# A Nanobody on an MTH1187 Family Thiamine-Binding Protein: Reading an Interface Through Its Mutants

## The two chains and the site

The target was a bacterial MTH1187 family thiamine-binding protein; the sequence used may be one domain of it.

Target sequence: MKVTGMVSITPIGVGMSLSDYIATCVRVLQESGLQCQLHAHGTNVEGDWENLCFALYRCFESLQQQNVRRISLWLKVEMRSDREPSLEAAVRSVEAKLRSEDSL

The binder was a nanobody of 119 residues, numbered here sequentially along the chain.

Starting binder sequence: EVQLVESGGGLVQPGGSLRLSCAASGFTVDDYLMSWVRQAPGKGLEWVSYIFVKIGMINYADSVKGRFTISRDNSKNTLYLQMNSLRAEDTASYYCARSKYSVREYDVWGQGTLVTVSS

Predicted structure:
């Protein structure tokens, strides 16, 4: 089944610079066939639920191989049965409502 | 090197049972997402089932749910497919495969074992 979500993976106890670890995880998510949108607080994902689950395990494995000993994961996931979920469509729907209520 | 070898196929009557085996070498089956995939004569590949024990992921195609059971034996490094209540439409070559980056993307295949369901 197709889902949309947001992933925030935080390595703990690795010092102040996190970007190398976050890049490792974003690469794993992309390799798994997920559409990804990196932002300041995490990564939005869109794709197959089972691929997301497998990719998250691979993220943990990759970080552990880089000597990360503590990892915090936040995941929000949405599925809907009436139509395919889409990150872009969800944003456009809200934007359209904002435009129709008043001037930009 | 990395290898998968299937066995246990054969001729079986409708309603019968078979157990397929997939012996792995060069890697540990529990470390990977492992699948059974089948190809009926003259047809394309159809995914049947997968197992990934590290996070407890198991699933089946709708066509085989309740009839087929995927399992593995870590001590023998072997994947299994128990097939019960077999039907003519289950006739196919059955392959085990190892996932690469996603559930349905495979980097190692076995050579297959033929299952024929016929009166």
């Amino acid at each position: 089944m197709k889902v949309t979500g947001m992933v925030s993976i935080t390595p703990i106890g690795v010092g102040m610079s996190l970007s190398d670890y976050i890049a490792t995880c974003v690469r794993v998510l992309q390799e798994s066939g997920l559409q990804c949108q990196l932002h300041a607080h995490g990564t939005n994902v869109e794709g197959d639920w089972e691929n997301l689950c497998f990719a998250l395990y691979r993220c943990f494995e990759s970080l552990q191989q880089q000597n990360v000993r503590r990892i915090s994961l936040w995941l929000k996931v949405e599925m809907r049965s009436d139509r395919e979920p889409s990150l872009e469509a969800a944003v456009r729907s809200v934007e359209a409502k904002l435009r129709s209520e008043d001037s930009l | 090197e990395v290898q998968l070898v299937e066995s246990g196929g054969g001729l079986v009557q409708p309603g019968g049972s078979l157990r397929l085996s997939c012996a792995a070498s060069g890697f540990t089956v529990d470390d990977y997402l492992m699948s059974w995939v089948r190809q009926a004569p003259g047809k394309g590949l159809e995914w049947v089932s997968y197992i990934f024990v590290k996070i407890g992921m198991i699933n089946y195609a709708d066509s085989v749910k309740g009839r087929f059971t995927i399992s593995r034996d870590n001590s023998k490094n072997t994947l299994y497919l128990q097939m019960n209540s077999l039907r003519a439409e289950d006739t196919a070559s059955y392959y085990c495969a190892r996932s690469k980056y996603s559930v349905r993307e495979y980097d190692v295949w076995g050579q297959g074992t033929l299952v024929t369901v016929s009166s």

No laboratory measurements were made: the structures and the effects on binding described here are all computational predictions.

The site on the target was mostly helical. One helix supplied E50, N51, C53, F54, Y57 and R58, with E31 on another helix, S32 in a loop and D48 on a strand. It therefore offered an aromatic patch (F54 and Y57), acidic groups (D48, E50 and E31) and one basic residue (R58). In the starting model, the binder's CDR1 and CDR2 covered the aromatic patch and reached E50, while its CDR3 ran past E31, S32, N51 and R58.

Each mutant carried two mutations, made together on the best design so far, called the reference. The starting binder was the first reference.

## Position 50, position 52 and the CDR3 loop

The first mutant combined Y to D at position 50 with K to R at position 100. In CDR2, Y50 packed against the target's E50 and hydrogen-bonded to it. In CDR3, K100 only grazed the target's F54. The short version for this pair: likely much worse binding, so the reference stood. Neither new residue could be placed reliably in the model. D50 would have set a negative charge beside the acidic E50, and repulsion may have contributed.

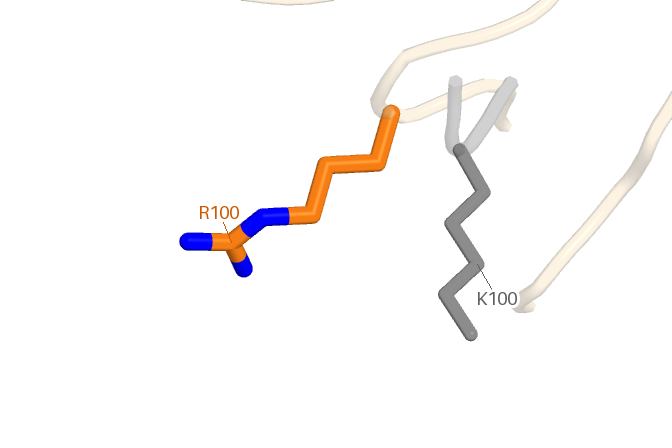
K to R at position 100, laid onto the earlier design's pose, with the old side chain gray and the new one orange; no target residue, which would be blue, lies close enough to be drawn. Throughout, dashed lines are the polar contacts of just the one model drawn; the text counts only contacts that most of the models share.

The next mutant paired Y to K at position 50 with Y to W at position 101. Y50 had the E50 contacts just described. Y101, in CDR3, packed on the target's E31 and R58, and its backbone hydrogen-bonded to the target's S32 and R58. Carrying K50 and W101, the binder was predicted to bind far worse than the reference, which was kept. The model gave no dependable position for either residue. A lysine might have been expected to suit the acidic E50, so simple charge matching does not explain the result.

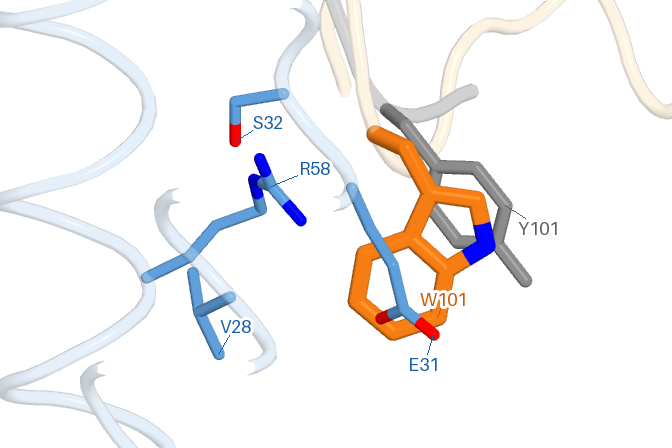
Y to W at position 101, with the target's V28, E31, S32 and R58.

The third mutant changed F to V at position 52 and Y to N at position 101. F52, in CDR2, packed on the target's F54 and Y57; Y101 still had its contacts with E31, S32 and R58. Flag on this pair: a possible large loss of affinity, by prediction, and no change of reference. V52 kept Y57 but lost F54. N101 still packed on E31, kept both backbone hydrogen bonds and added a side-chain hydrogen bond to R58. The smaller V52 probably covered too little of the aromatic patch, though the two mutations were not separated.

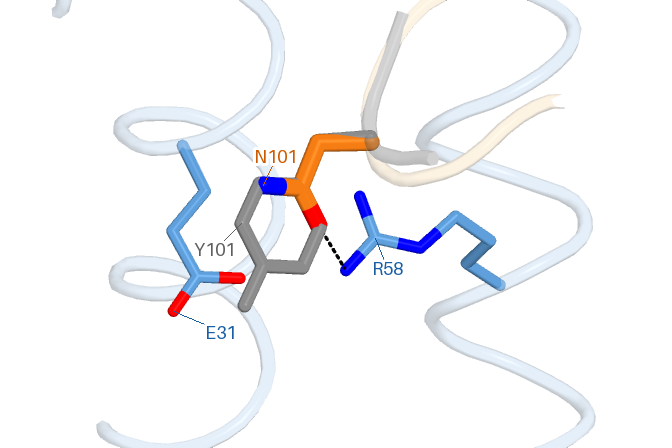
Y to N at position 101, with the target's E31 and R58.

Two neighbors in CDR3 changed next: S to G at position 102 and V to L at position 103. S102 packed on the target's S32, while V103 packed on E50 and N51 and made a backbone hydrogen bond to N51. The mutant with G102 and L103 was predicted to be a weaker binder than the reference, which was retained. L103 kept its old contacts and added the target's F54, but G102 made only glancing contacts. Elsewhere, the binder's K54 gained a salt bridge with the target's E61, its M57 reached F54, and its D31 gained a backbone hydrogen bond to R58. Against these gains, the binder's Y50 stopped packing on E50, and the backbone bond from Y101 to S32 disappeared. Those losses may have outweighed the additions.

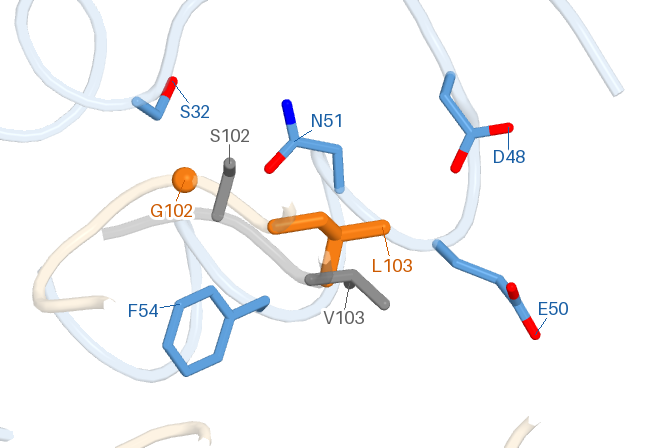
S to G at position 102 and V to L at position 103, with the target's S32, D48, E50, N51 and F54.

## The F54 patch and the flanks of CDR3

The following mutant joined L to I at position 33 with S to H at position 99. L33, in CDR1, packed on the target's F54, and S99, in CDR3, lay at the margin of the same residue. The short version for I33 and H99: likely worse binding, with the reference unchanged. I33 still packed on F54, but H99 held no lasting contact with the target. The binder's R104 gained a salt bridge with the target's D48, while Y50 and N59 both lost their hydrogen bonds to E50. Losing two polar contacts at E50 is a plausible cause.

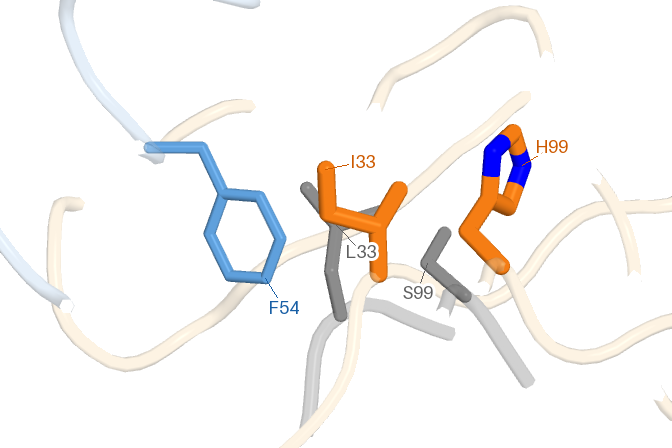
L to I at position 33 and S to H at position 99, with the target's F54.

Next came L to N at position 33 with I to V at position 55. L33 packed on the target's F54, and I55, in CDR2, packed on C53 and Y57. Carrying N33 and V55, the binder was predicted to bind far worse than the reference, which remained in place. The new contacts could not be read with any certainty. Polar N33 was probably a poor partner for the aromatic F54.

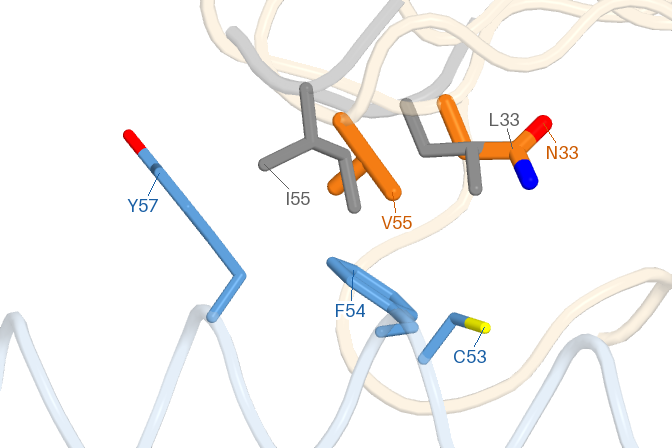
L to N at position 33 and I to V at position 55, with the target's C53, F54 and Y57.

Another CDR3 mutant had Y to I at position 101 and R to I at position 104. Y101 bridged the target's E31, S32 and R58, whereas R104 made only slight contact with E50. Flag on this pair: a possible large affinity loss in the prediction, so the reference did not move. Both isoleucines were placed too uncertainly to list contacts. I104 removed a positive charge near the acidic E50, which may have mattered.

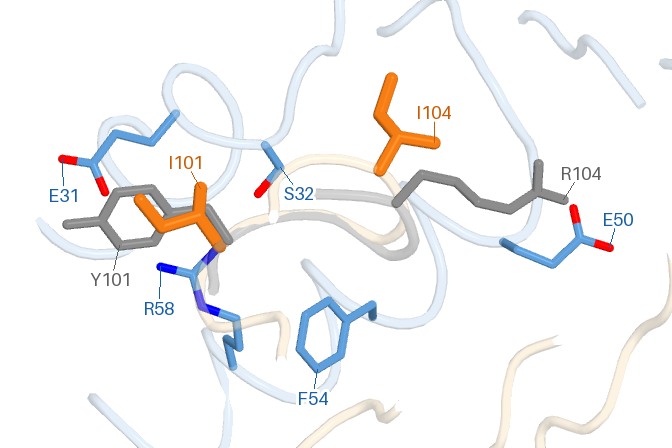
Y to I at position 101 and R to I at position 104, with the target's E31, S32, E50, F54 and R58.

The next mutant took S to Y at position 99 and R to S at position 104. S99 sat at the edge of the target's F54, and R104 at the edge of E50. This mutant was predicted to be a much weaker binder than the reference, which carried on. Neither side chain settled into a trustworthy position. Y99 was far larger than the serine it replaced, and crowding is one possible reason.

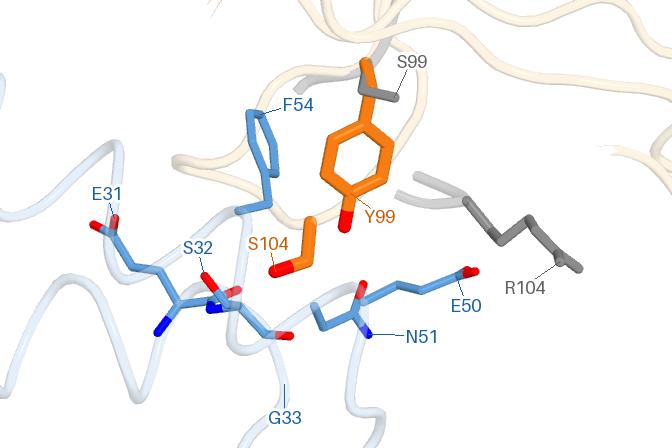
S to Y at position 99 and R to S at position 104, laid onto the earlier design's pose, with the target's E31, S32, G33, E50, N51 and F54.

I to L at position 55 was then combined with V to Y at position 103. I55 packed on the target's C53 and Y57; V103 packed on E50 and N51 and held N51 through its backbone. The short version for L55 and Y103: likely much worse binding, and the same reference as before. The model was unsure of both residues. The bulky ring of Y103 may have fitted poorly where a small valine had been.

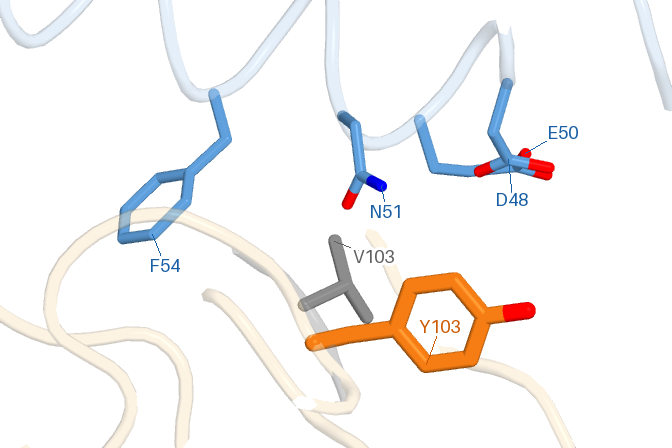
V to Y at position 103, with the target's D48, E50, N51 and F54.

## Along CDR2

A CDR2 mutant changed Y to F at position 50 and F to L at position 52. Y50 packed on and hydrogen-bonded to the target's E50, and F52 packed on F54 and Y57. Carrying F50 and L52, the binder was predicted to bind better than the reference, and it became the new reference. F50 kept the packing on E50 but, having no hydroxyl, lost the hydrogen bond. L52 still packed on both F54 and Y57. The binder's D31 gained a backbone hydrogen bond to the target's Y57, which may have helped, although the contacts do not show which mutation mattered.

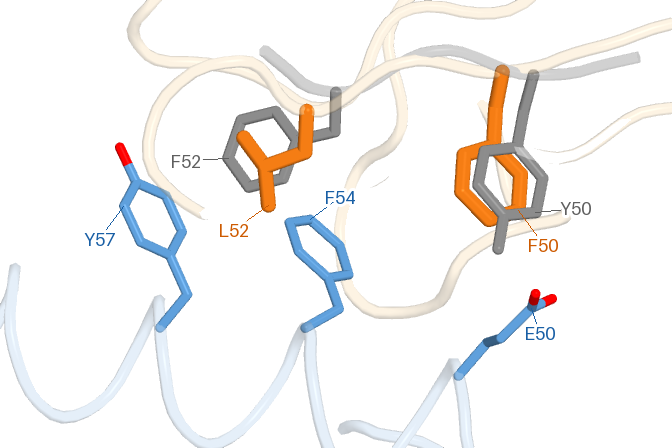
Y to F at position 50 and F to L at position 52, with the target's E50, F54 and Y57.

On this reference, M to R at position 57 was joined by Y to N at position 101. M57, in CDR2, now packed on the target's E50 and C53; Y101 had its usual contacts with E31, S32 and R58. Flag on this pair: a possible large loss of predicted affinity, leaving the reference with F50 and L52 in place. Neither residue was modelled reliably. R57 could in principle have paired with E50, so the contacts leave this result unexplained.

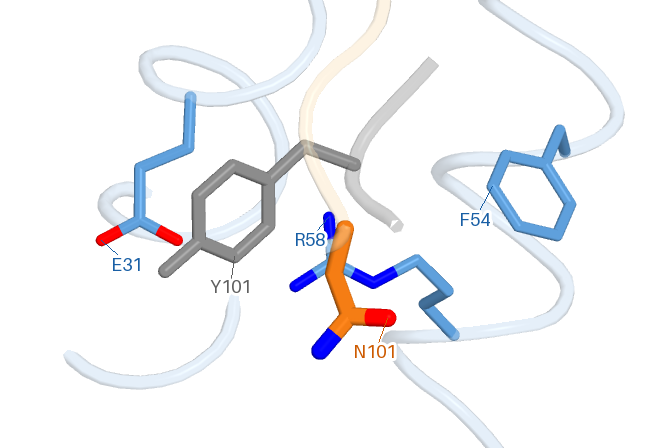
Y to N at position 101, with the target's E31, F54 and R58.

The next mutant had L to Y at position 52 and K to I at position 54. L52 packed on the target's F54 and Y57, and K54 packed on Y57. The mutant with Y52 and I54 was predicted to bind less well than the reference, which was kept. Both new side chains preserved the packing of the old ones. What vanished was the backbone hydrogen bond from the binder's D31 to Y57, and that loss may account for some of the decline.

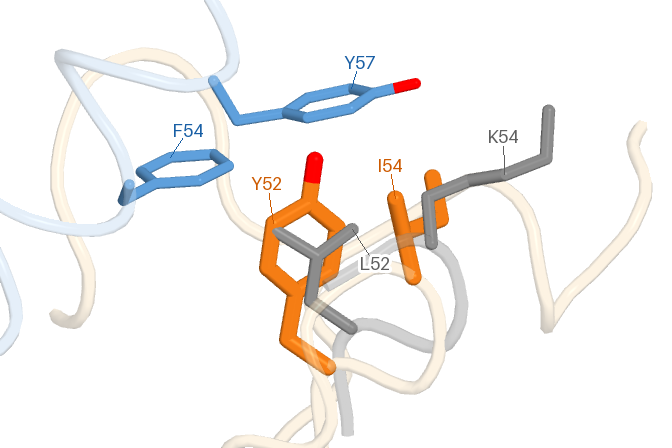
L to Y at position 52 and K to I at position 54, with the target's F54 and Y57.

F to L at position 50 was tried with S to E at position 99. F50 packed on the target's E50, and S99 now packed on F54. The short version for L50 and E99: likely much worse binding, with no new reference. Their positions in the model were not dependable. E99 would have brought a charge to the aromatic F54, a likely mismatch.

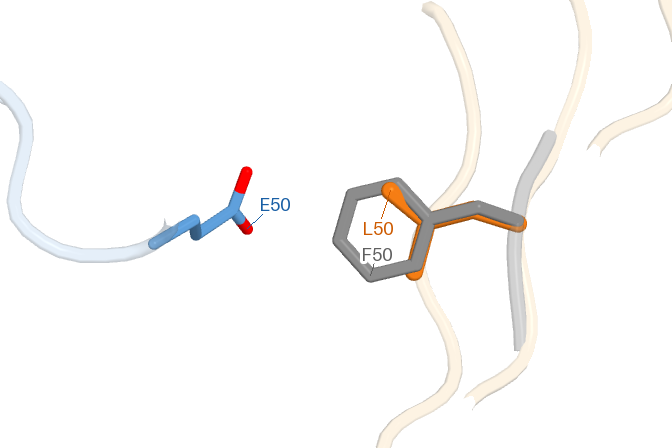
F to L at position 50, laid onto the earlier design's pose, with the target's E50.

The mutant after that carried F to R at position 50 and K to E at position 100. F50 packed on the target's E50, while K100 only skimmed F54 and R58. Carrying R50 and E100, the binder was predicted to bind far worse than the reference, which survived. No contacts could be assigned with assurance. Each new charge had an opposite one nearby on the target, E50 and R58 respectively, so charge alone does not explain the outcome.

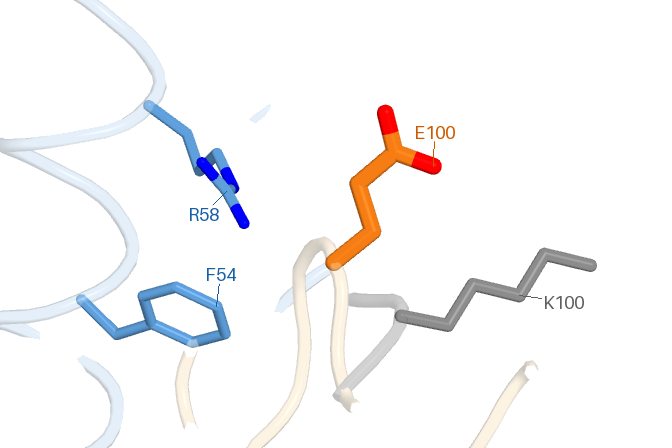
K to E at position 100, with the target's F54 and R58.

## CDR3 from position 99 to position 103

Two isoleucines came next: Y to I at position 101 and V to I at position 103. Y101 packed on the target's E31 and R58, with backbone hydrogen bonds to S32 and R58; V103 packed on E50 and N51, with a backbone bond to N51. Flag on this pair: a possible large affinity loss, as predicted, and the reference held. I103 kept its contacts and added F54. I101 kept E31 and the backbone bond to R58, but lost its packing on R58 and its bond to S32. The binder's D31 also lost its bond to Y57. The missing hydrogen bonds probably counted for more than the extra packing.

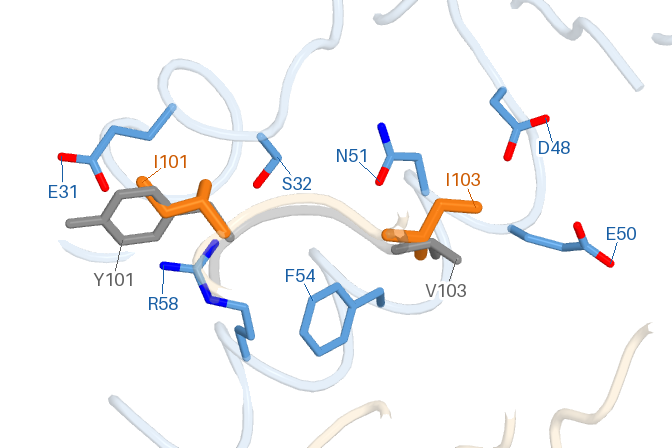
Y to I at position 101 and V to I at position 103, with the target's E31, S32, D48, E50, N51, F54 and R58.

S to P at position 99 then appeared with Y to D at position 101. S99 packed on the target's F54, and Y101 made its contacts with E31, S32 and R58. This mutant was predicted to be a far weaker binder than the reference, which was carried on. Neither residue had a reliable placement. D101 would have placed a negative charge near the target's E31, and repulsion there is a reasonable suspicion.

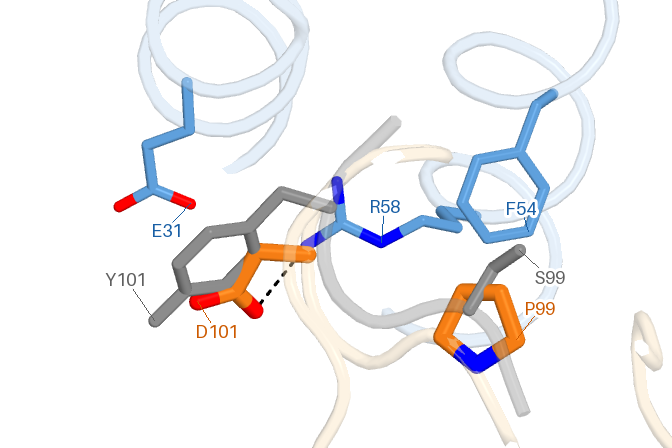
S to P at position 99 and Y to D at position 101, with the target's E31, F54 and R58.

Another mutant combined L to S at position 52 with V to T at position 103. L52 packed on the target's F54 and Y57; V103 packed on E50 and N51 and bonded to N51 through its backbone. The short version for S52 and T103: likely much worse binding, and the reference was unaltered. The new contacts were too uncertain to interpret. Small, polar S52 probably gave the aromatic patch too little to pack against.

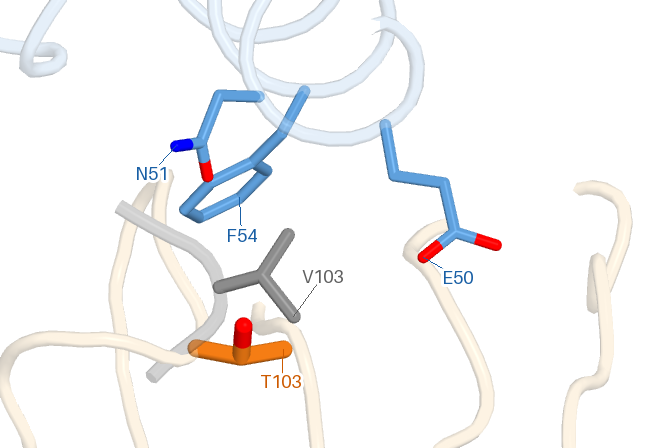
V to T at position 103, laid onto the earlier design's pose, with the target's E50, N51 and F54.

In the next mutant, Y to S at position 101 accompanied V to K at position 103. Y101 and V103 had the same contacts as in the two-isoleucine case. Carrying S101 and K103, the binder was predicted to bind better than the reference, and it took over as the reference. S101 gave up the packing on the target's R58 but kept E31 and both backbone hydrogen bonds. K103 packed on D48 and N51, kept its backbone bond to N51 and formed salt bridges with D48 and E50. A positive charge between two acids is the likeliest source of the gain, though S101 was not tested apart from it.

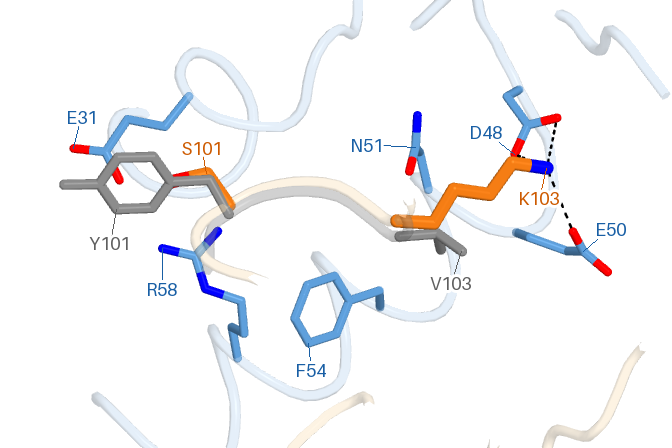
Y to S at position 101 and V to K at position 103, with the target's E31, D48, E50, N51, F54 and R58.

## The final design

That last mutant was the best design overall. It differed from the starting binder by F50, L52, S101 and K103 and was predicted to bind better, with moderate confidence in its modelled interface.

Final binder sequence: EVQLVESGGGLVQPGGSLRLSCAASGFTVDDYLMSWVRQAPGKGLEWVSFILVKIGMINYADSVKGRFTISRDNSKNTLYLQMNSLRAEDTASYYCARSKSSKREYDVWGQGTLVTVSS

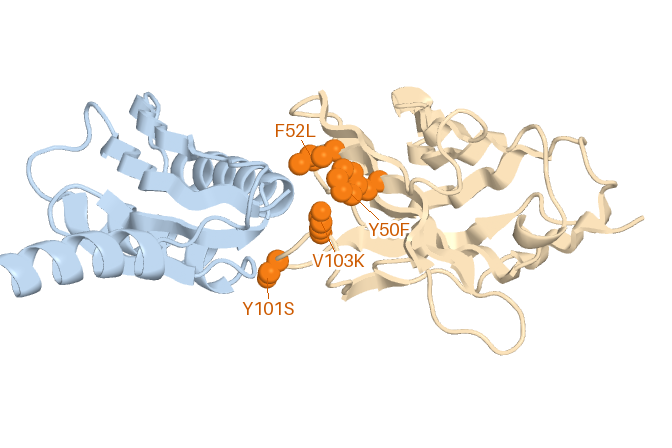
The whole final complex, with the target pale blue, the binder pale orange and the side chains that differ from the start shown as orange spheres.

## What this target wants from a binder

Because mutations always came in pairs, these lessons are what the predictions favor, not proven effects of single residues.

Over the target's F54 and Y57, the predictions favor nonpolar side chains from CDR1 and CDR2. L33, L52 and I55 filled this role in the final design. At position 52, mutants with V, S or Y did worse, so size alone is not a sufficient guide. At positions 33 and 55, even close relatives such as I33, V55 and L55 appeared only in weaker mutants, which argues for caution there. K54 also packed on Y57, and its one replacement, I54, came with a decline.

Facing the target's E50, position 50 seems to want an aromatic residue. F50 belonged to an improved pair, while D, K, L and R all sat in much weaker ones. A basic residue beside an acid is thus no guarantee. M57 also packed on E50 and is best left alone on this evidence, as is N59, whose hydrogen bond to E50 was never tested by mutation.

Position 103 is where positive charge looks most useful, since K103 could reach both D48 and E50. The L, I, T and Y alternatives all belonged to weaker mutants. At position 101, the backbone hydrogen bonds to S32 and R58 seem worth protecting. S101 kept them in the best design, but N101 also kept them in a much weaker pair, so they are not enough by themselves.

Around these positions, the predictions favor keeping S99, K100, S102 and R104. Every replacement tried there came in a weaker mutant, although its partner may share the blame. The main things to avoid are bulk or charge at position 99, acidic groups facing E31 or E50, and small or polar side chains over the aromatic patch.